# Nanobody substitutions against an ArnR1-like winged helix-turn-helix protein

Target, an ArnR1-like winged helix-turn-helix domain-containing protein: MLTELDKAVLFTIYKRANKSKKAHFSIEFICKGFPTNQHGFIKRSVEKLRKIGLLYIKPHPSGRSYGLTDEGWELARKLEEKCKTKL

Starting nanobody, numbered sequentially: QVQLVESGGGLVQAGGSLRLSCAASGSISSISVMGWYRQAPGKQRELVAVITNLGVIIYADSVEGRSTISSDNAKNTVYLQLSSLKPEDTAVYYCNARDPNRAGYPGEDGYWGQGTQVTVSS

Backbone model:
């Protein structure tokens, strides 16, 4: 169900949150970590992750921000653990 | 707007199994994730297992390998099968449903059931 790009987007948000569950980021900031030619795919992935309940939207005067739900946080944490276990 | 009714809790011996059910009703068309949280005495509520509207499943480490979450979309019901139960699984189990269009802030709770007690005796 989740593509590798979806996992990468989720994990990028997780790492940038730096253990702050209250962190939220604009779509522009999320895209910053990816090549410009992928930004359309990243935006679609962010909306997919929101629609399935792994990200939330926080309204902001300058636009929408995205953060991790409890469910999104737990999935990202598990992805991180798999990476460390493999090493 | 959304009502969640849990059932299936009770007293069971260690090593036993239980199946919890959560039936959803009301304005449920936009619910994105449903699942189970639990709260033991003196502890904070914790995620147990959730399933998204695209079938992504997430388990807490403590129950992975001995629990199965599933859904019956025709009945708008989510099930949690717990097996190999341990005394530390004793808690009130709460059904939770999240609508991504209503809220998503940290601490926005979504919809919660009343809870069903699971007690595992040694």
């Amino acid at each position: 169900m989740l593509t590798e790009l979806d996992k990468a987007v989720l994990f990028t948000i997780y790492k940038r949150a730096n253990k702050s569950k209250k962190a939220h980021f604009s779509i522009e900031f999320i895209c910053k970590g990816f090549p410009t030619n992928q930004h359309g795919f990243i935006k679609r992935s962010v909306e997919k992750l929101r629609k399935i309940g792994l990200l939330y939207i926080k309204p902001h005067p300058s636009g929408r921000s995205y953060g991790l739900t409890d469910e999104g946080w737990e999935l990202a944490r598990k992805l991180e653990e798999k990476c460390k276990t493999k090493l | 707007q959304v009502q969640l009714v849990e059932s299936g809790g009770g007293l069971v011996q260690a090593g036993g199994s239980l199946r919890l059910s959560c039936a959803a009703s009301g304005s449920i068309s936009s619910i994105s994730v449903m699942g189970w949280y639990r709260q033991a005495p003196g502890k904070q509520r914790e995620l147990v297992a959730v399933i998204t509207n695209l079938g992504v499943i997430i388990y807490a480490d403590s129950v992975e390998g001995r629990s199965t979450i599933s859904s019956d979309n025709a009945k708008n019901t989510v099930y949690l099968q717990l097996s190999s139960l341990k005394p530390e699984d004793t808690a009130v189990y709460y059904c939770n449903a999240r609508d991504p269009n209503r809220a998503g802030y940290p601490g926005e709770d979504g919809y919660w059931g009343q809870g069903t007690q699971v007690t595992v005796s040694s």

All structures here were computed, so every binding effect is a prediction rather than a measurement.

## Step 1: Lys50 and Tyr54

Modeling suggested that, with lysine in place of Val50 and tyrosine in place of Leu54, the binder lost much of its affinity. These CDR2 residues had rested against the target's Glu71 and Ile52, respectively. The variant could not be placed reliably, perhaps because the larger side chains did not fit. Neither substitution was kept.

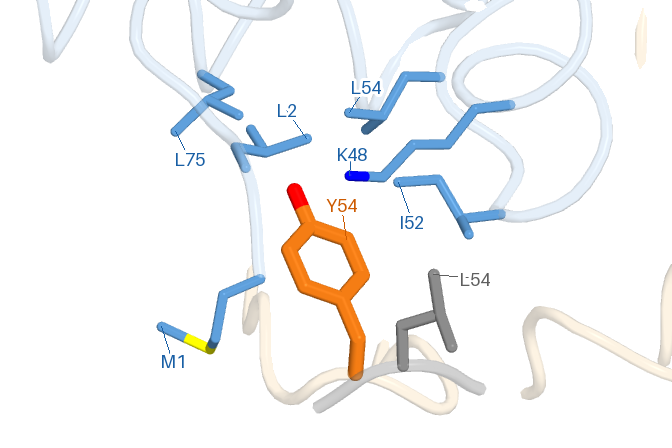
Tyrosine (new, orange) in place of Leu54 (old, gray), with target residues in blue, including Leu2, Lys48 and Ile52. Only one of the repeated predictions is pictured each time, with dashes for its possible hydrogen bonds; the discussion ignores those that don't recur across predictions.

## Step 2: Ala32 and Tyr100

Alanine in place of Ser32 and tyrosine in place of Pro100 made for a far better predicted binder. In CDR1, alanine kept serine's contact with the target's Ile52, plausibly suiting that nonpolar surface. In CDR3, proline had touched only the target's Lys51, whereas Tyr100 lay against both Arg50 and Lys51 and made a backbone hydrogen bond to Arg50. Aromatic rings can pack well along such long basic side chains. The pair entered the working design.

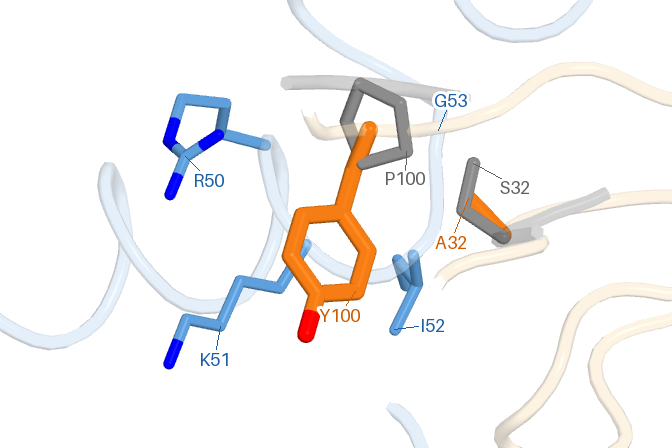
Tyrosine in place of Pro100 and alanine in place of Ser32, with target Arg50, Lys51 and Ile52.

## Step 3: Trp59 and Gly100

Introducing tryptophan in place of Tyr59 and glycine in place of Tyr100 was predicted to lower binding. Both positions kept their backbone hydrogen bonds, to the target's Lys78 and Arg50 respectively, but glycine offered no side chain to cover Arg50 and Lys51. The binder's Leu47 and Ile58 also lost contact with target Glu74 and Glu71, respectively. Reduced packing probably contributed, and both tyrosines stayed.

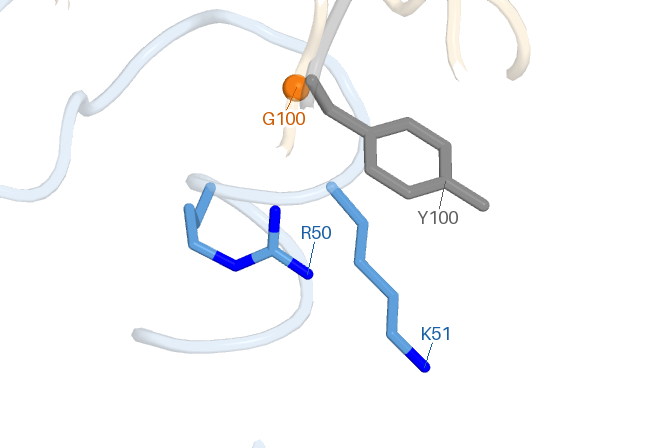
Glycine in place of Tyr100, with target Arg50 and Lys51.

## Step 4: Gln50 and Arg105

Glutamine in place of Val50 was evaluated with arginine in place of Tyr105. This binder was expected to bind far more weakly than the working design, and it had no dependable pose. Valine had contacted the target's Glu71, while Tyr105 in CDR3 had only grazed its Lys58. A longer, polar residue at 50 may have fitted poorly, or arginine may have been repelled by that lysine.

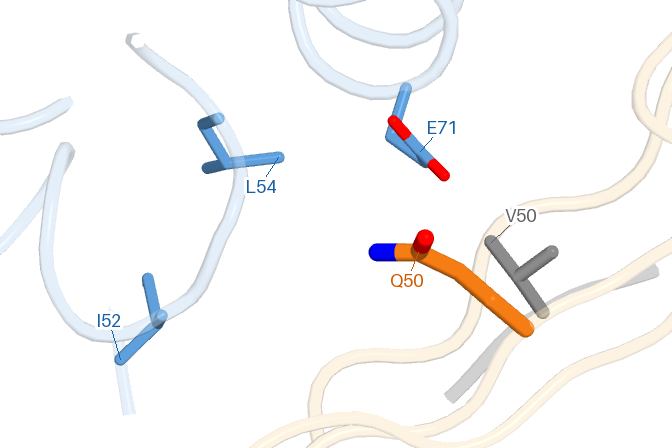
Glutamine in place of Val50, with target Ile52, Leu54 and Glu71.

## Step 5: Pro56 and Phe59

For proline in place of Val56 and phenylalanine in place of Tyr59, the computed verdict was strongly unfavorable. Val56 had leaned on the target's Leu2, and Tyr59 had made a backbone bond to its Lys78. Phenylalanine could in principle preserve that bond, whereas proline restricts the backbone and might have distorted CDR2. With no credible complex, this remained conjecture.

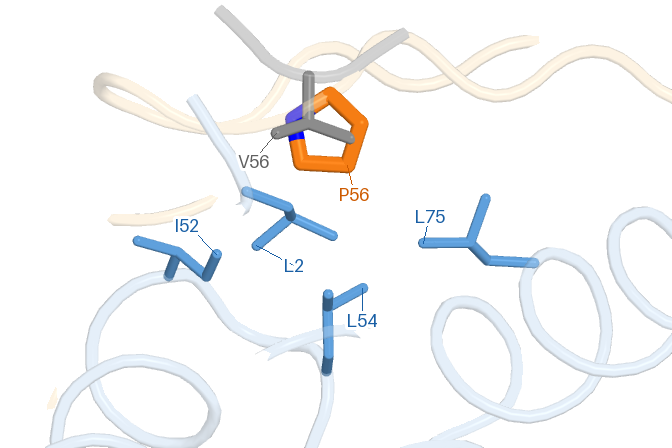
Proline in place of Val56, with target Leu2, Ile52, Leu54 and Leu75.

## Step 6: Trp54 and Val106

In brief, tryptophan in place of Leu54 with valine in place of Pro106 was predicted to be much worse. The original residues had met the target's Ile52 and Tyr56, respectively, and the variant found no convincing position. The bulky indole may have disrupted the fit at Ile52, or removing proline may have loosened CDR3.

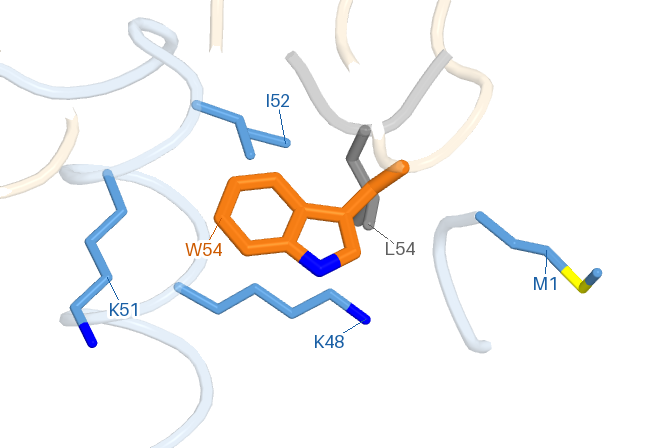
Tryptophan in place of Leu54, with target Met1, Lys48, Lys51 and Ile52.

## Step 7: Gly32 and Phe54

Modeling indicated that, with glycine in place of Ala32 and phenylalanine in place of Leu54, affinity fell sharply. Both original side chains had touched the target's Ile52, and no trustworthy pose emerged without them. Every aromatic tried at binder position 54 had now accompanied a large loss, suggesting a shape preference, though each came with another substitution.

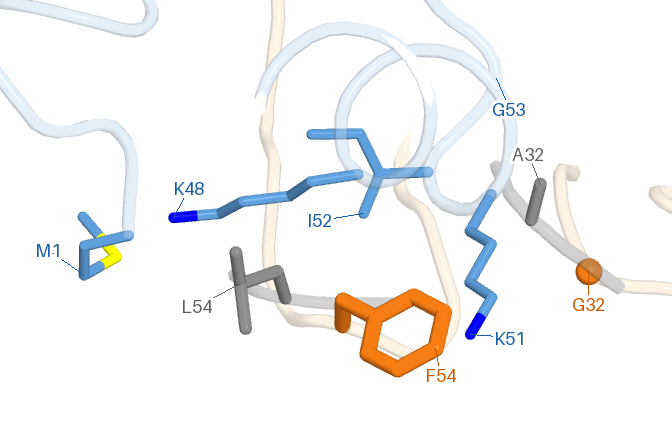
Phenylalanine in place of Leu54 and glycine in place of Ala32, with target Lys48, Lys51 and Ile52.

## Step 8: Leu33 and Tyr98

Leucine in place of Val33 and tyrosine in place of Arg98 made for a better binder in the predictions. The longer CDR1 residue still touched the target's Glu71 and also reached its Gly53. In CDR3, Tyr98 settled against Gly53 too, giving up arginine's Thr69 contact and Glu71 salt bridge. The binder's Ala103 gained contact with target Pro59, while its Leu47 left Glu74. Added packing may have outweighed the lost charge pair. Both substitutions were carried forward.

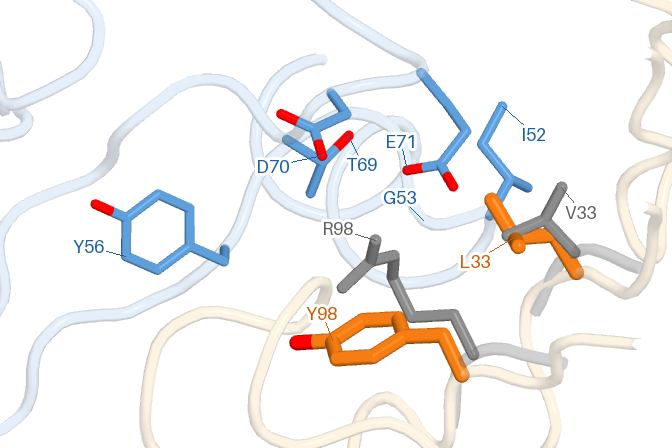
Tyrosine in place of Arg98 and leucine in place of Val33, with target Gly53, Thr69 and Glu71.

## Step 9: Val100 and Leu103

Introducing valine in place of Tyr100 and leucine in place of Ala103 lowered predicted binding. Valine retained the backbone bond to the target's Arg50 and the contact with Lys51, but no longer packed against Arg50. Leu103 added the target's Ile57 to alanine's Pro59 contact, apparently without compensating. The working design stood.

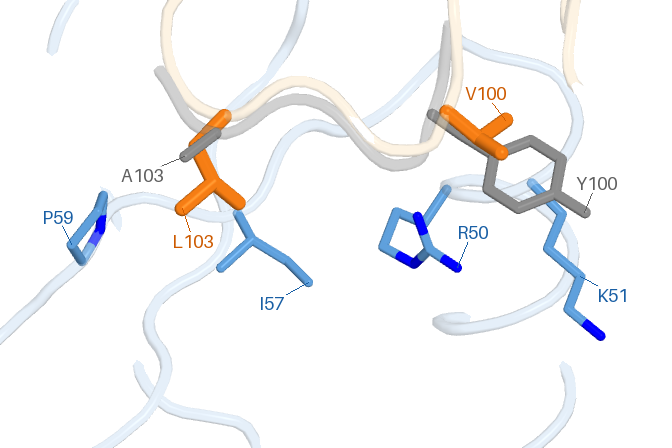
Valine in place of Tyr100 and leucine in place of Ala103, with target Arg50, Lys51, Ile57 and Pro59.

## Step 10: Ser52 and Leu58

Serine in place of Thr52 was evaluated with leucine in place of Ile58. Modeled binding was far weaker than the working design's. Serine still touched the target's Ile52, and leucine kept its Glu71, Glu74 and Leu75 while adding Lys78. Nearby, however, the binder's Asn53 and Leu54 lost their packing against target Ile52 and Lys48, respectively, and its Leu47 shifted from Glu71 to Glu74. The original beta-branched residues may have held CDR2 in shape, although the contacts hardly explained so large a loss.

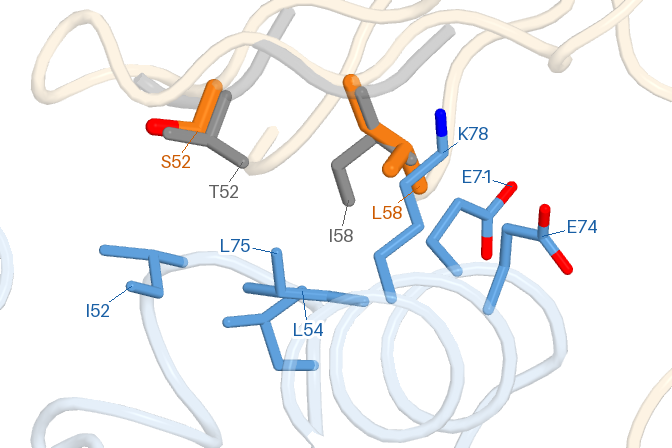
Leucine in place of Ile58 and serine in place of Thr52, with target Ile52, Glu71, Glu74, Leu75 and Lys78.

## Step 11: Trp56 and Tyr58

For tryptophan in place of Val56 and tyrosine in place of Ile58, the predicted verdict was heavily unfavorable. The aliphatic residues had covered the target's Leu2 and the helix bearing Glu71, Glu74 and Leu75. No reliable complex was obtained, possibly because large rings crowded this part of the interface.

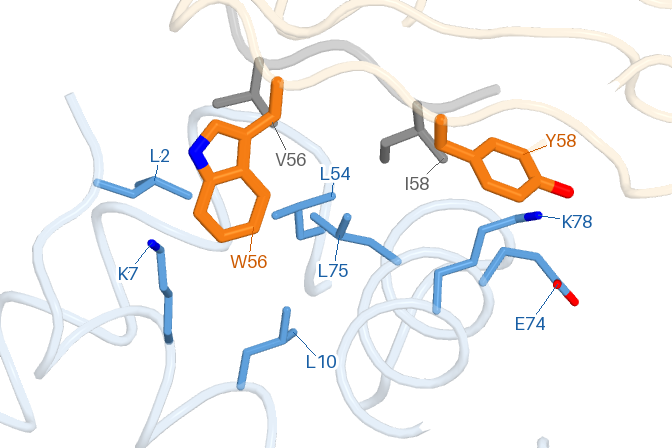
Tyrosine in place of Ile58 and tryptophan in place of Val56, with target Leu2, Glu74, Leu75 and Lys78.

## Step 12: Ile54 and Lys59

Summed up, isoleucine in place of Leu54 with lysine in place of Tyr59 was computed to be far worse, with the pose left uncertain. Leu54 had contacted the target's Lys48 and Ile52. Isoleucine is the same size, so bulk alone could not explain every loss involving this position. Its branching may have mattered, or Lys59 may have been unwelcome near the target's Lys78, tyrosine's backbone bonding partner.

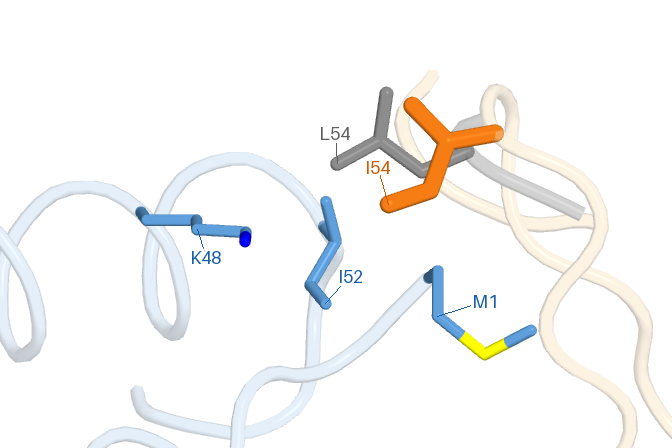
Isoleucine in place of Leu54, overlaid on the earlier design's pose, with target Met1, Lys48 and Ile52.

## Step 13: Tyr32 and Asn56

Modeling suggested that, with tyrosine in place of Ala32 and asparagine in place of Val56, the binder lost considerable affinity. It could not be positioned with confidence. Tyrosine may have been too large for alanine's spot against the target's Ile52, and polar asparagine was probably a poorer partner than valine for its Leu2.

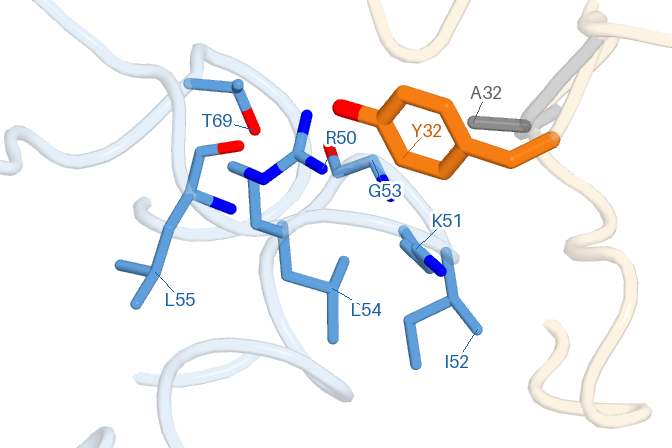
Tyrosine in place of Ala32, overlaid on the earlier design's pose, with target Lys51, Ile52 and Gly53.

## Step 14: Arg98 and Gly103

Arginine in place of Tyr98 and glycine in place of Ala103 made for a better modeled binder. Arginine traded the target's Gly53 for its former Thr69 contact and Glu71 salt bridge. Gly103 left the target's Pro59 and only brushed Tyr56. The binder's Tyr105 gained contact with target Lys58, and its Pro106 exchanged Thr69 for Lys22.

Both substitutions joined the working design. The result hinted that step 8 owed more to Leu33 than to Tyr98, but glycine's flexibility could also have helped here.

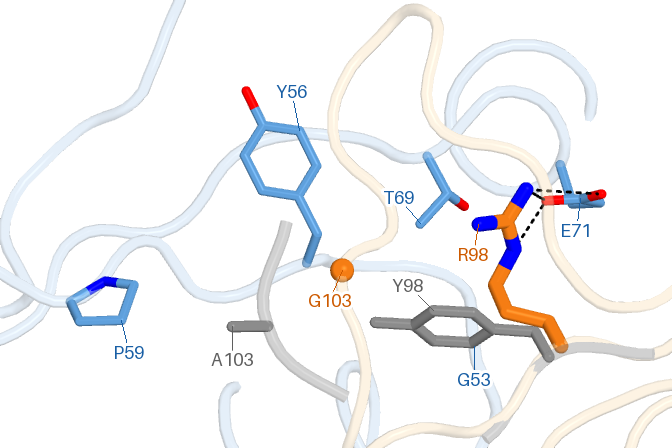
Arginine in place of Tyr98 and glycine in place of Ala103, with target Tyr56, Pro59, Thr69 and Glu71.

## Step 15: Asp53 and Leu55

Introducing aspartate in place of Asn53 and leucine in place of Gly55 was expected to lower binding greatly. Asn53 had packed against the target's Ile52 and hydrogen-bonded to the backbone of Lys51. Aspartate, which lacks the donor amide, made no lasting contact, nor did either residue at 55. The binder's Thr52, Arg98 and Tyr100 also lost packing against target Ile52, Thr69 and Arg50, respectively. The missing hydrogen bond was a plausible cause, and the pair was dropped.

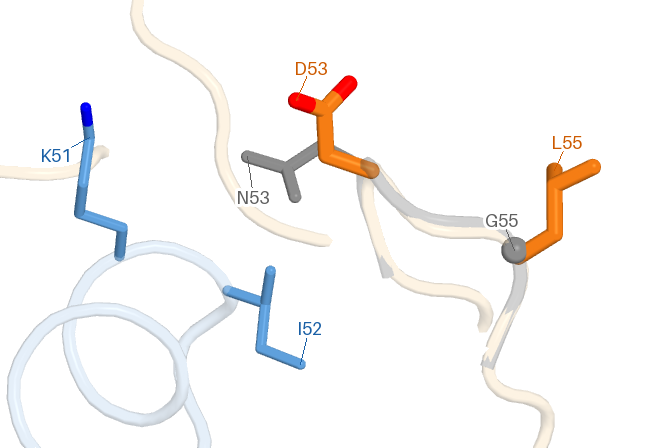
Aspartate in place of Asn53 and leucine in place of Gly55, with target Lys51 and Ile52.

## Step 16: Ser32 and Pro100

Serine in place of Ala32 was evaluated with proline in place of Tyr100, reversing step 2. Predicted binding was weaker than the working design's. Serine still met the target's Ile52 and proline kept the backbone bond to its Arg50, but packing against Arg50 and Lys51 disappeared. As with glycine and valine at 100, the bond alone seemed insufficient.

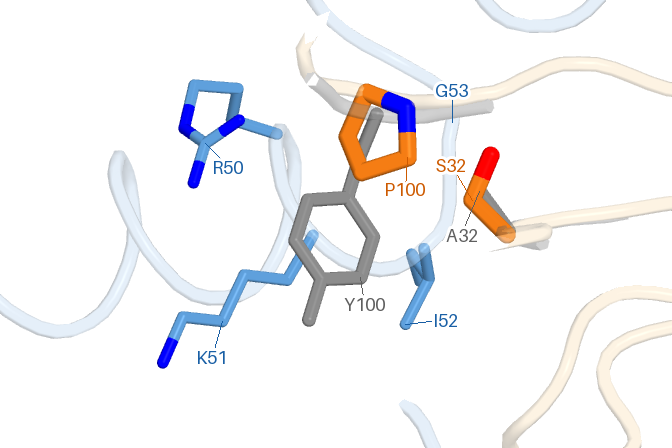
Proline in place of Tyr100 and serine in place of Ala32, with target Arg50, Lys51 and Ile52.

## Step 17: Gln55 and His105

For glutamine in place of Gly55 and histidine in place of Tyr105, the computed verdict was roughly neutral. Position 55 again made no persistent contact. Histidine kept the target's Tyr56 but lost its Lys58, and the binder's Pro106 let go of target Lys22. Those contacts therefore seemed dispensable, and position 55 evidently did not require glycine. The working design remained unchanged.

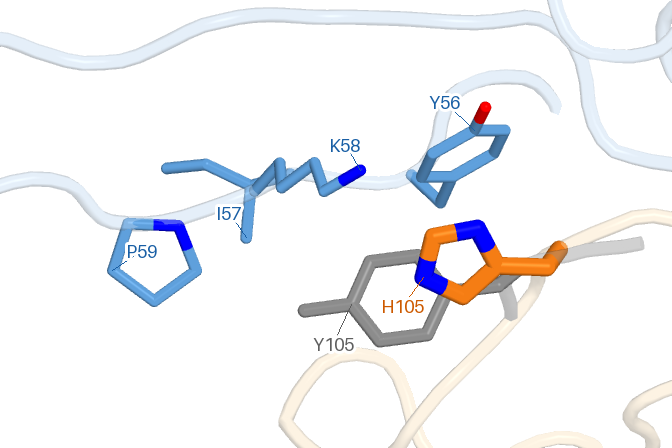
Histidine in place of Tyr105, with target Tyr56 and Lys58.

## Step 18: Lys58 and Arg103

In short, lysine in place of Ile58 with arginine in place of Gly103 was predicted to be much worse and gave no reliable pose. Isoleucine had packed against the target's Glu71, Glu74 and Leu75, while glycine had just skimmed its Tyr56. Despite the nearby glutamates, lysine may have been a poor exchange for a compact nonpolar side chain. Arginine's bulk could also have interfered.

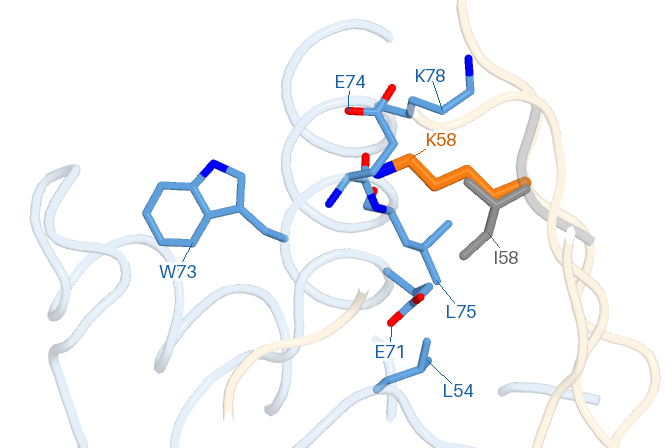
Lysine in place of Ile58, overlaid on the earlier design's pose, with target Glu71, Glu74, Leu75 and Lys78.

## Step 19: Tyr52 and Asn59

Modeling suggested that, with tyrosine in place of Thr52 and asparagine in place of Tyr59, affinity dropped steeply. Threonine had sat against the target's Ile52, and Tyr59 had made the backbone bond to its Lys78. No convincing complex emerged. A ring may not have fitted threonine's place, or Tyr59 may have supported the nanobody's own fold.

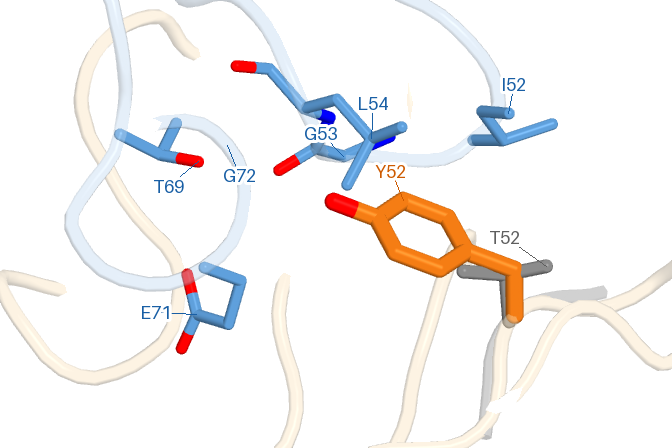
Tyrosine in place of Thr52, overlaid on the earlier design's pose, with target Ile52, Gly53 and Glu71.

## The resulting design

The best design came from step 14, with alanine in place of Ser32, leucine in place of Val33, tyrosine in place of Pro100 and glycine in place of Ala103. It had a confidently modeled interface and was predicted to bind far better than the starting nanobody.

Its sequence: QVQLVESGGGLVQAGGSLRLSCAASGSISSIALMGWYRQAPGKQRELVAVITNLGVIIYADSVEGRSTISSDNAKNTVYLQLSSLKPEDTAVYYCNARDYNRGGYPGEDGYWGQGTQVTVSS

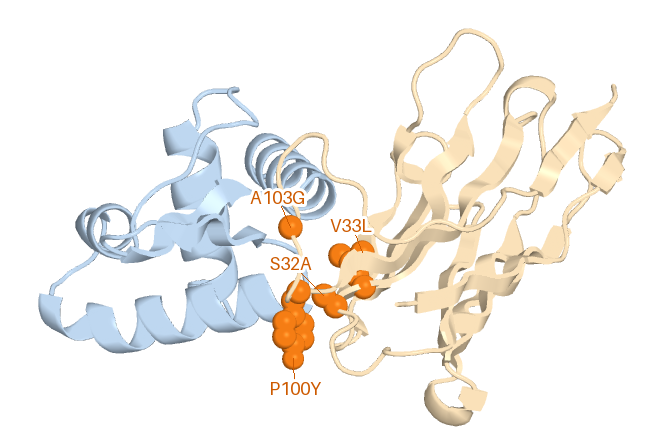
The whole final complex, with the target pale blue, the binder pale orange and side chains differing from the start as orange spheres.

## What the predictions favored

Substitutions always came in pairs, so single-position preferences remained inferences.

Around the target's Ile52, the predictions favored modestly sized binder residues: Ala32, Thr52, Leu54 and Asn53, which also bonded to the target's Lys51 backbone. Beside them, the large ring of binder Tyr100 covered target Arg50 and Lys51, and every variant with a smaller residue there fared worse.

At the target's Glu71, the favored arrangement combined packing from binder Leu33, Leu47 and Val50 with a hydrogen bond from Tyr37 and a salt bridge from Arg98. The binder's aliphatic Val56 and Ile58 covered target Leu2 and Leu75. Its Tyr59 backbone bonded to target Lys78, and its unvaried Asp61 and Glu64 formed salt bridges with the Arg77 and Lys78 patch. Binder positions 55 and 105 allowed some latitude, and extra reach at 103 brought no evident benefit.

The predictions argued against aromatics at binder positions 32, 52, 54, 56 and 58, long polar or charged residues at 50 and 58, aspartate at 53, and replacing Tyr59. Even conservative exchanges in CDR2 accompanied large predicted losses, favoring preservation of its contacting residues.